A leucine on one helix of the target, a DUF29 family protein from Nostoc, lies against three aromatic side chains of the starting nanobody. Around it is a hydrophobic patch bordered by mostly acidic and polar residues.

Target: MLNLGLDKLLWLMTQELWDLRRSILDGRYDDALVIVDELELMSRKSYIRNIRSFLIRLIIHLIKNQVEQKLTNSWVASIKGSILEIQDLNLQDNKTSHYVKQGEWEDLLDAAYDAAIDPASAEIFDGLYTPKRLQAMVEKTLIMSVGKDFLNLTYTNSQKSLPGAVDEMLSELPGGQEWQEGK

Starting nanobody: QVQLQQSGGGLVQAGGSLRLSCAASGRTDSTFSAGWFRQAPGKEREFVGGINGSDGDTTYADSVRGRFTISRDDAKATVYLQMNSLKPEDTAVYYCATGTGKFRAFFWGTKLIWGQGTQVTVSS

Folding the sequences together gives this model.
Amino acid sequence: MLNLGLDKLLWLMTQELWDLRRSILDGRYDDALVIVDELELMSRKSYIRNIRSFLIRLIIHLIKNQVEQKLTNSWVASIKGSILEIQDLNLQDNKTSHYVKQGEWEDLLDAAYDAAIDPASAEIFDGLYTPKRLQAMVEKTLIMSVGKDFLNLTYTNSQKSLPGAVDEMLSELPGGQEWQEGK
Amino acid sequence: QVQLQQSGGGLVQAGGSLRLSCAASGRTDSTFSAGWFRQAPGKEREFVGGINGSDGDTTYADSVRGRFTISRDDAKATVYLQMNSLKPEDTAVYYCATGTGKFRAFFWGTKLIWGQGTQVTVSS
Repeated sequence: MLNLGLDKLLWLMTQELWDLRRSILDGRYDDALVIVDELELMSRKSYIRNIRSFLIRLIIHLIKNQVEQKLTNSWVASIKGSILEIQDLNLQDNKTSHYVKQGEWEDLLDAAYDAAIDPASAEIFDGLYTPKRLQAMVEKTLIMSVGKDFLNLTYTNSQKSLPGAVDEMLSELPGGQEWQEGK
Repeated sequence: QVQLQQSGGGLVQAGGSLRLSCAASGRTDSTFSAGWFRQAPGKEREFVGGINGSDGDTTYADSVRGRFTISRDDAKATVYLQMNSLKPEDTAVYYCATGTGKFRAFFWGTKLIWGQGTQVTVSS
């Protein structure tokens, strides 16, 4: 049920807003509070699902970087774009609260790593390695740790300063110095 | 110019403990990332564990988690690998490594500064 696409989620939220309005007009305030709680849960799950999608994209490219030992303009765009989108999605409308707090990434990273294996397997060297072979070639805990390092930048950088901070970390990856220097 | 000097190691019975040391010279920052790797005969070098320079966070390969602990003494610019509950499968040459940056992402790259290696042999 809660795995609906964005367009369907907005349609469902419109129906919940209708029910909320009716509850208030009818004086059913306990029912209204339940609907508020449900809307908050739906919104949070939608933001987390979108964050997860970008997190998977980040992890795919970290795996590709480890195996292929290079960093291309396309991969940089995917990594930076994913981190920028995660920062944007993670900051609530009050501009001070986060859907995922800085100590809460472990389970999301673990799930993202598991989800990233098949896509990465299909892309690395044009699908040379099966998912099982790829898992044996990479170090999961190190990939997740580096992913966490990129995510931590989103808490200490503004939207304006974040791209530069990400570039600094990218320069430390295999192929990153060459990419930064323009070959 | 950073150089890494390793010490410790040797022969130990299964179930025993060893502590390896990795001292950095030529590094002026108070924190640095460091990693431990090992290579058994006929096998590829593998990641064992590491410490992130910026926040001190540690991570470990699954094969050693709960048995090995990494710590850092900033005053001595030294990283330690405490190895407990050693198994014959832990027999390898152990290497410490660091990079020129502050993030642990370089641990899977080719631009690491390596220590000289320390033999650890675990007998059954």

All structures and binding effects here are computed, and none comes from an experiment. Numbering is sequential along each chain, with no antibody scheme, which makes that leucine Leu142. Each round is compared with the parent sequence, meaning the best design so far.

## Round 1: R104W

R104W in CDR3 gives a large predicted loss. The binder's Arg104 lies against the target's Ser145 and forms a salt bridge with Asp149, whereas the tryptophan variant cannot be placed reliably. Losing that charge pair is a likely cause, though the added bulk may also matter.

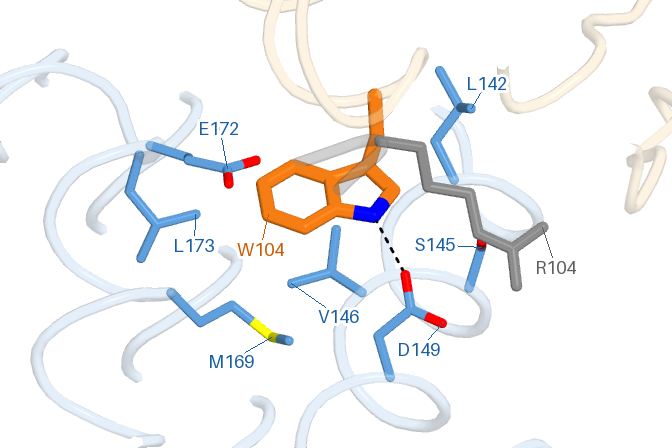
R104W, with the old side chain gray, the new one orange, and target residues including Ser145 and Asp149 blue. Only one of the repeated predictions is pictured each time, with dashes for its possible hydrogen bonds; the text goes by what most predictions agree on, which may be fewer bonds.

## Round 2: F106K

With F106K, the nanobody is predicted to bind much worse. Its Phe106 only grazes the target's Glu172, so direct contacts do not explain why the variant lacks a dependable binding mode. The ring may help shape CDR3.

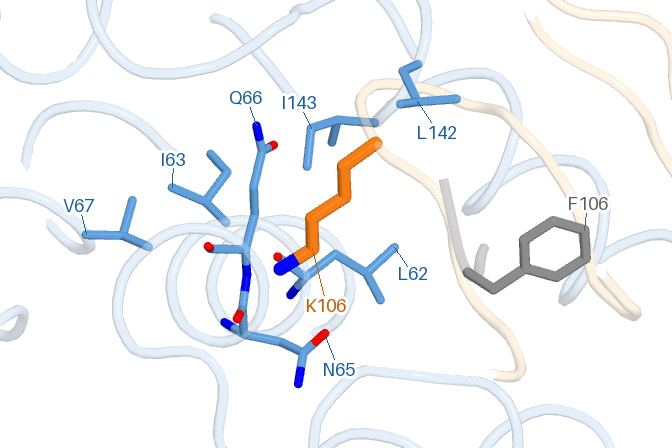
F106K laid onto the parent's pose, with target residues including Asn65, Gln66 and Leu142.

## Round 3: F107L and T110N

Together, F107L and T110N give a large predicted gain. Leu107 rests on the target's Leu142 as phenylalanine did, and Asn110, like threonine, only brushes Gln69. Elsewhere, the binder's Phe103 picks up the target's Glu168, while its Asp55 approaches the like-charged target Asp149. These shifts hardly explain the gain, and neither substitution can be credited alone. Both enter the parent sequence.

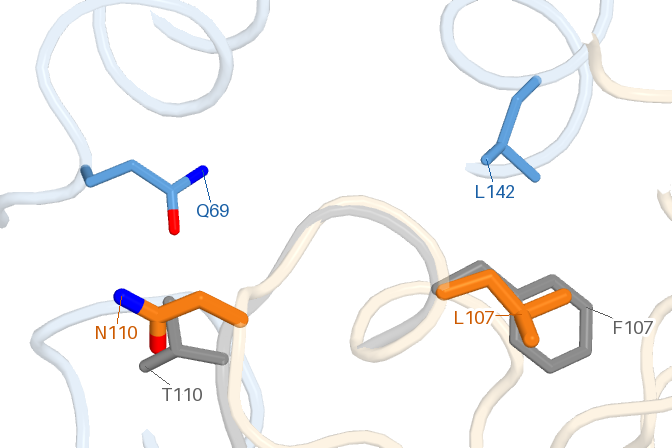
F107L and T110N with the target's Gln69 and Leu142.

## Round 4: W108L

W108L comes out ahead in the prediction. Leucine keeps tryptophan's contacts with the target's Gln66, Leu142, Ile143, Val146 and Pro174 and the backbone hydrogen bond to Gln69, while giving up Leu173 and a hydrogen bond to Asn65.

The binder's Phe47 and Asn110 gain packing against target Thr141 and Gln69, respectively. Its Thr59 loses a hydrogen bond to target Ser145, and its Ala105 leaves target Val146. The smaller hydrophobe may let the loop settle more comfortably into the patch, and it is carried forward.

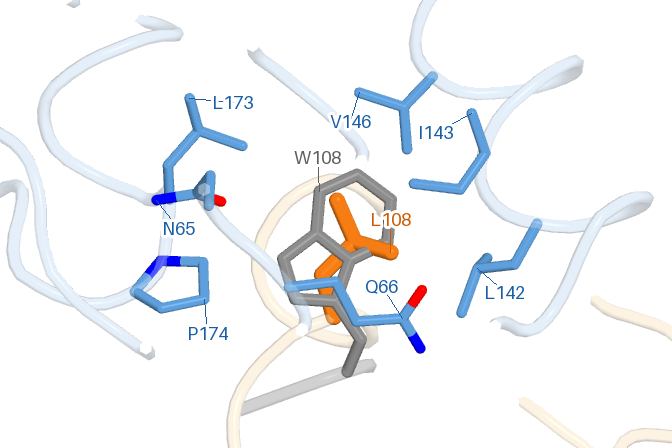
W108L among target residues including Asn65, Leu142, Ile143 and Val146.

## Round 5: F103L and G109P

Pairing F103L with G109P sharply reduces predicted binding, and no trustworthy complex emerges. In the parent sequence, Phe103 spans the target's Glu168, Met169 and Glu172, while Gly109 makes little contact. Leucine may cover that helix less well, or proline may distort the loop.

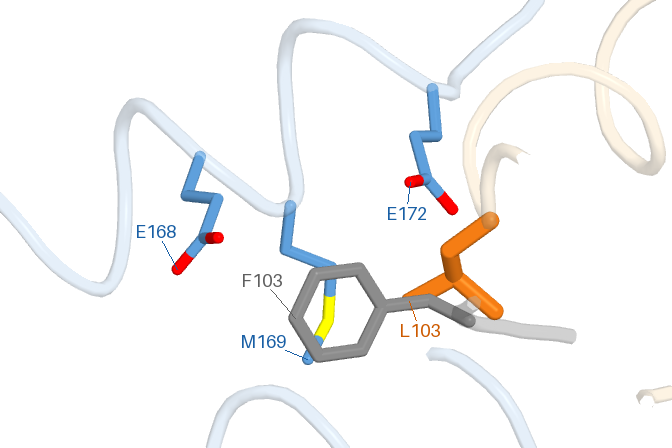
F103L overlaid on the parent's pose, beside the target's Glu168, Met169 and Glu172.

## Round 6: G109S

G109S leaves predicted binding essentially unchanged. Serine, like glycine, only skims the target's Gln69 and Pro174, so a small side chain seems to fit without contributing. The parent sequence keeps glycine.

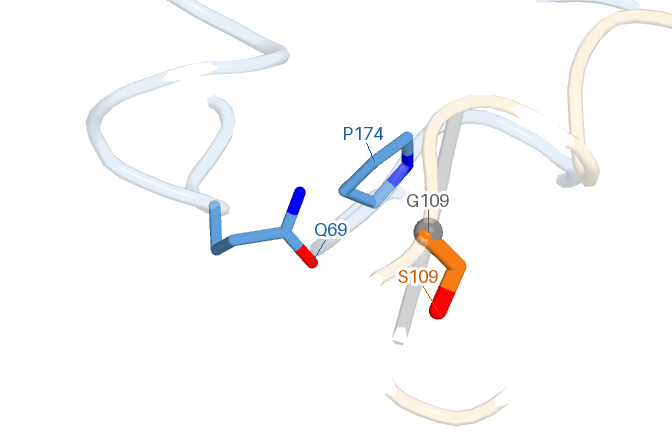
G109S with the target's Gln69 and Pro174.

## Round 7: R104Q and A105L

With R104Q and A105L, predicted affinity is far lower, and the binder's placement becomes uncertain. Glutamine cannot reproduce Arg104's salt bridge to the target's Asp149, echoing round 1. However, leucine could also crowd the spot where Ala105 meets the target's Leu173, so the cause stays open.

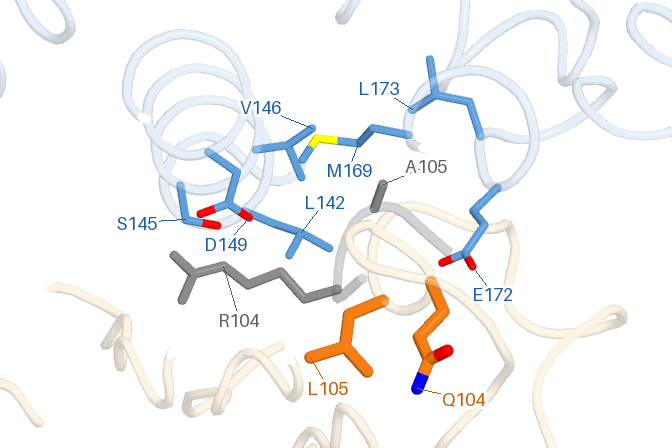
R104Q and A105L laid onto the parent's pose, with target residues including Ser145, Asp149 and Leu173.

## Round 8: D55I and G109R

D55I plus G109R comes out about level in the prediction. Ile55 removes a negative charge near the target's Asp149 and contacts Asn152. Arg109 reaches far beyond glycine, hydrogen bonding to the target backbone at Ser171, Glu172 and Leu173 and leaning on Pro174. The binder's Asn52 also gains a hydrogen bond to target Asp149.

The cost of desolvating and ordering these polar groups may cancel their benefit. Neither substitution is kept.

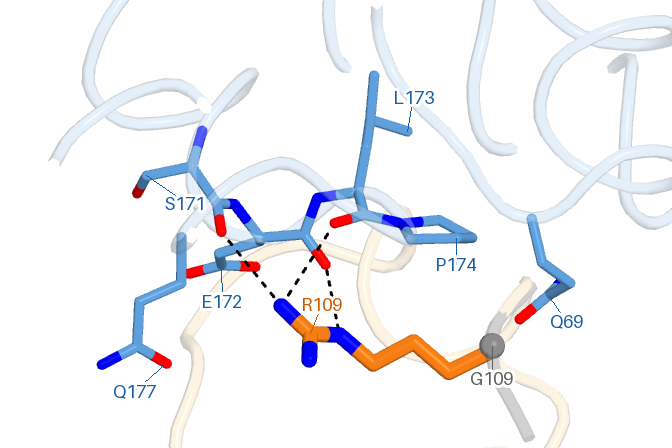
G109R with target residues including Ser171, Glu172, Leu173 and Pro174.

## Round 9: D57S and L108W

Combining D57S with L108W produces a large predicted loss. Asp57 in CDR2 forms a salt bridge with the target's Lys148, whereas serine holds no lasting contact. Trp108 recovers its earlier contacts, including target Asn65 and Leu173. Tryptophan already trails leucine in round 4, and the wider gap here suggests that the salt bridge matters too.

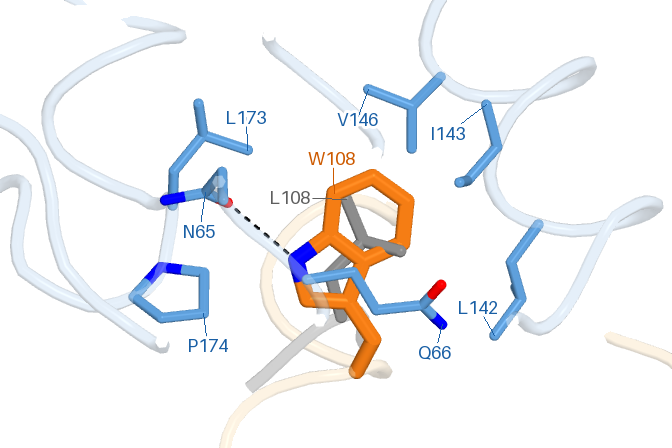
L108W with target residues including Asn65, Leu142 and Leu173.

## Round 10: G109Q

Predicted affinity stays about the same with G109Q. Where glycine scarcely reaches the target, glutamine hydrogen bonds to the backbone of Glu172 and lies against Leu173 and Pro174. Extra contacts from this position again bring no clear advantage, and Gly109 stays.

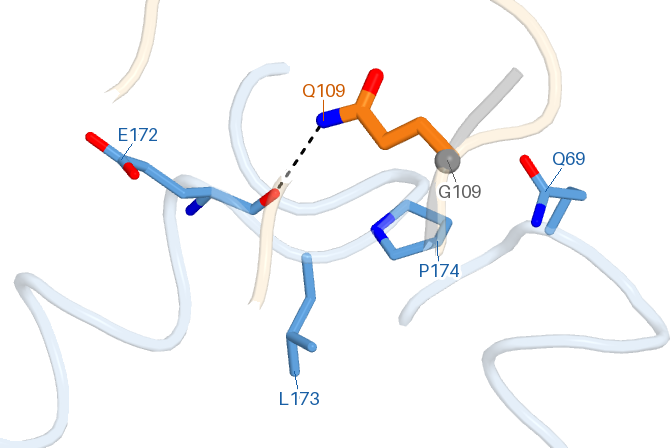
G109Q with the target's Gln69, Glu172, Leu173 and Pro174.

## Round 11: N52V and K111N

The variant carrying N52V and K111N falls far behind in the prediction, with no reliable docking arrangement. The binder's Asn52 has only marginal contact with target Asp149, but its Lys111 pairs with target Glu178. That salt bridge is the more obvious suspect, although it is not tested alone.

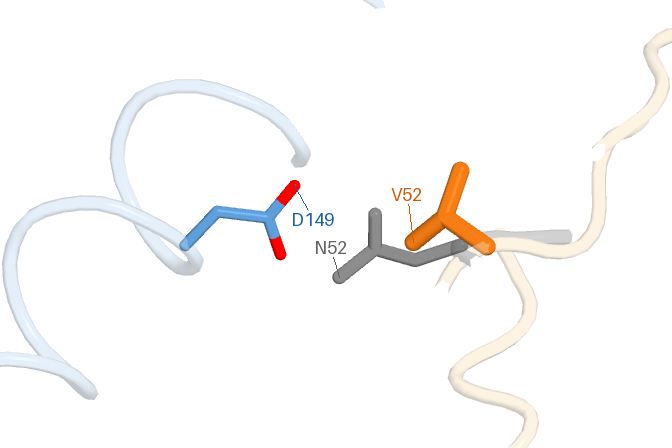
N52V overlaid on the parent's pose, with the target's Asp149.

## Round 12: T100D

T100D is predicted to bind much worse and yields no convincing complex. The binder's Thr100 hardly meets the target's Gln177, so lost contact explains little. A new carboxylate may be unwelcome near this acidic surface, or it may disturb CDR3.

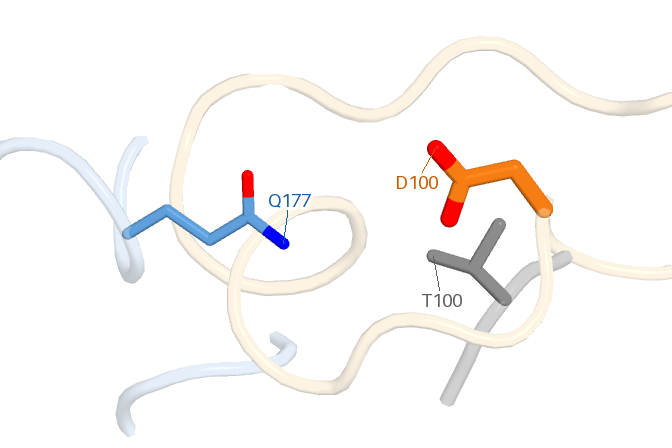
T100D laid onto the parent's pose, with the target's Gln177.

## Round 13: L108V

L108V greatly lowers predicted affinity. Valine still touches the target's Gln66 and Leu142 but loses Ile143, Val146 and Pro174, and the backbone hydrogen bond moves from Gln69 to Gln66. The binder's Asn110 also loses its backbone bond to target Gln69. One carbon shorter than leucine, valine apparently cannot span the patch.

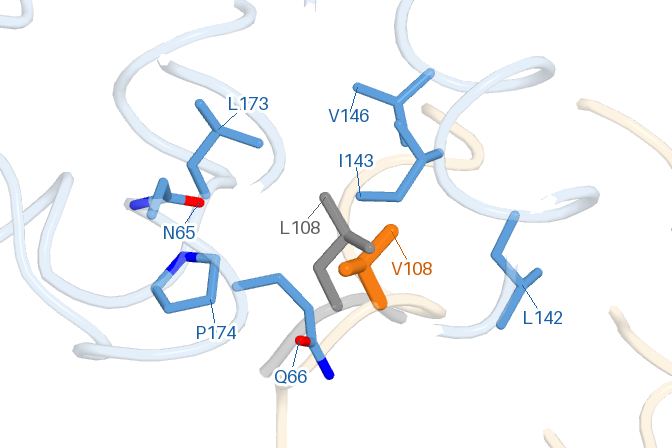
L108V with target residues including Gln66, Ile143, Val146 and Pro174.

## Round 14: F103P and L108W

A large predicted loss follows F103P with L108W, and the bound geometry is left unresolved. Proline removes the ring that covers the target's Met169 and, lacking an amide hydrogen, may break the backbone bond to Glu172. Restoring tryptophan at binder position 108 probably adds to the cost.

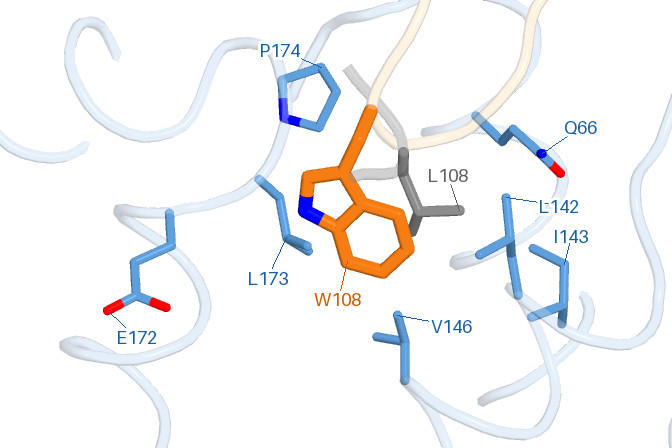
L108W with target residues including Gln66, Leu142, Glu172 and Pro174.

## Round 15: F103Y and L108I

With F103Y and L108I, predicted binding is reduced. Tyr103 retains phenylalanine's contacts and adds a hydrogen bond to the target's Glu168. Ile108 keeps most of leucine's contacts but misses the target's Ile143, as valine does. Branching next to the backbone may suit this patch poorly, though the tyrosine cannot be ruled out.

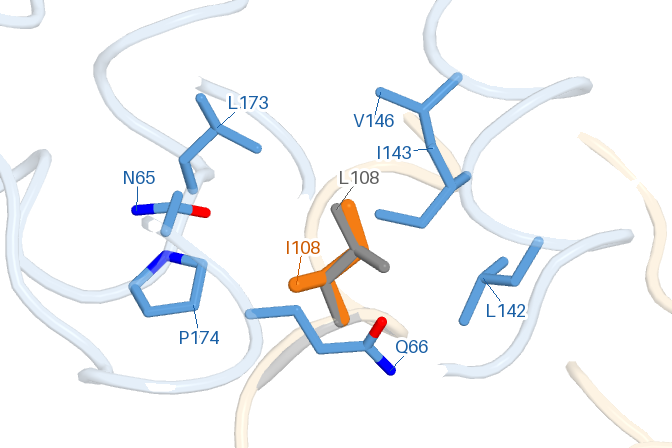
L108I with target residues including Leu142, Ile143 and Val146.

## Round 16: K102M and N110G

K102M with N110G comes out far behind in the prediction, without a credible bound structure. Methionine cannot keep Lys102's salt bridge to the target's Glu168. Glycine removes the Asn110 side chain that rests on the target's Gln69 and may loosen the loop. Either could be responsible.

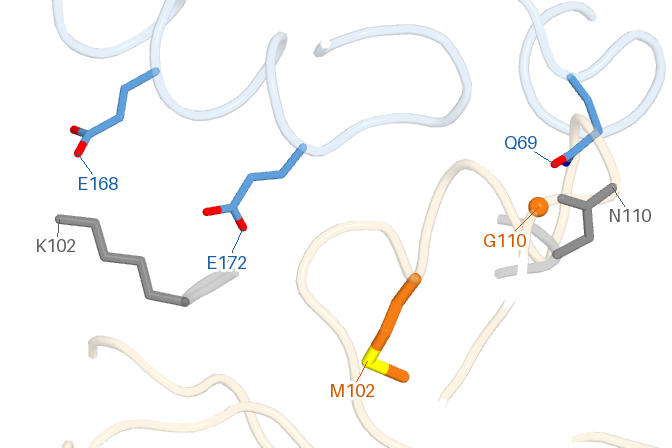
K102M and N110G overlaid on the parent's pose, with the target's Gln69, Glu168 and Glu172.

## What the predictions favor

The best design overall carries F107L, T110N and W108L. Its interface is modelled with confidence, and it is predicted to bind far better than the starting nanobody.

Final sequence: QVQLQQSGGGLVQAGGSLRLSCAASGRTDSTFSAGWFRQAPGKEREFVGGINGSDGDTTYADSVRGRFTISRDDAKATVYLQMNSLKPEDTAVYYCATGTGKFRAFLLGNKLIWGQGTQVTVSS

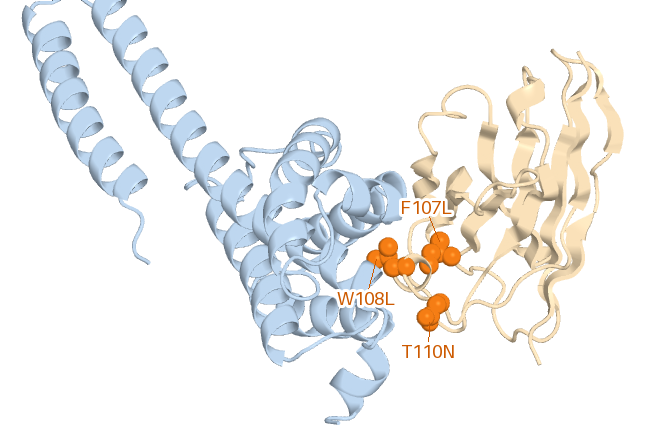
The whole final complex, with the target pale blue, the binder pale orange, and the side chains from F107L, T110N and W108L as orange spheres.

The predictions favor a hydrophobic CDR3 center. At binder position 108, leucine does best on the target's Leu142, Ile143 and Val146 patch, with valine apparently too short and tryptophan perhaps too bulky. The binder's Leu107 and framework Phe47 also cover target Leu142, and its aromatic Phe103 lies over target Met169.

Around that center, they favor complementary charges: binder Arg104, Lys102, Lys111 and Asp57 opposite target Asp149, Glu168, Glu178 and Lys148, respectively. Only Arg104 is tested alone, so the others are less certain. Binder position 109 accepts serine, glutamine or, alongside D55I, arginine without predicted benefit.

Designs fare best in these predictions when they avoid breaking those salt bridges, putting proline into the contact loop, or placing aspartate at binder position 100 or lysine at 106, even though those two positions scarcely contact the target.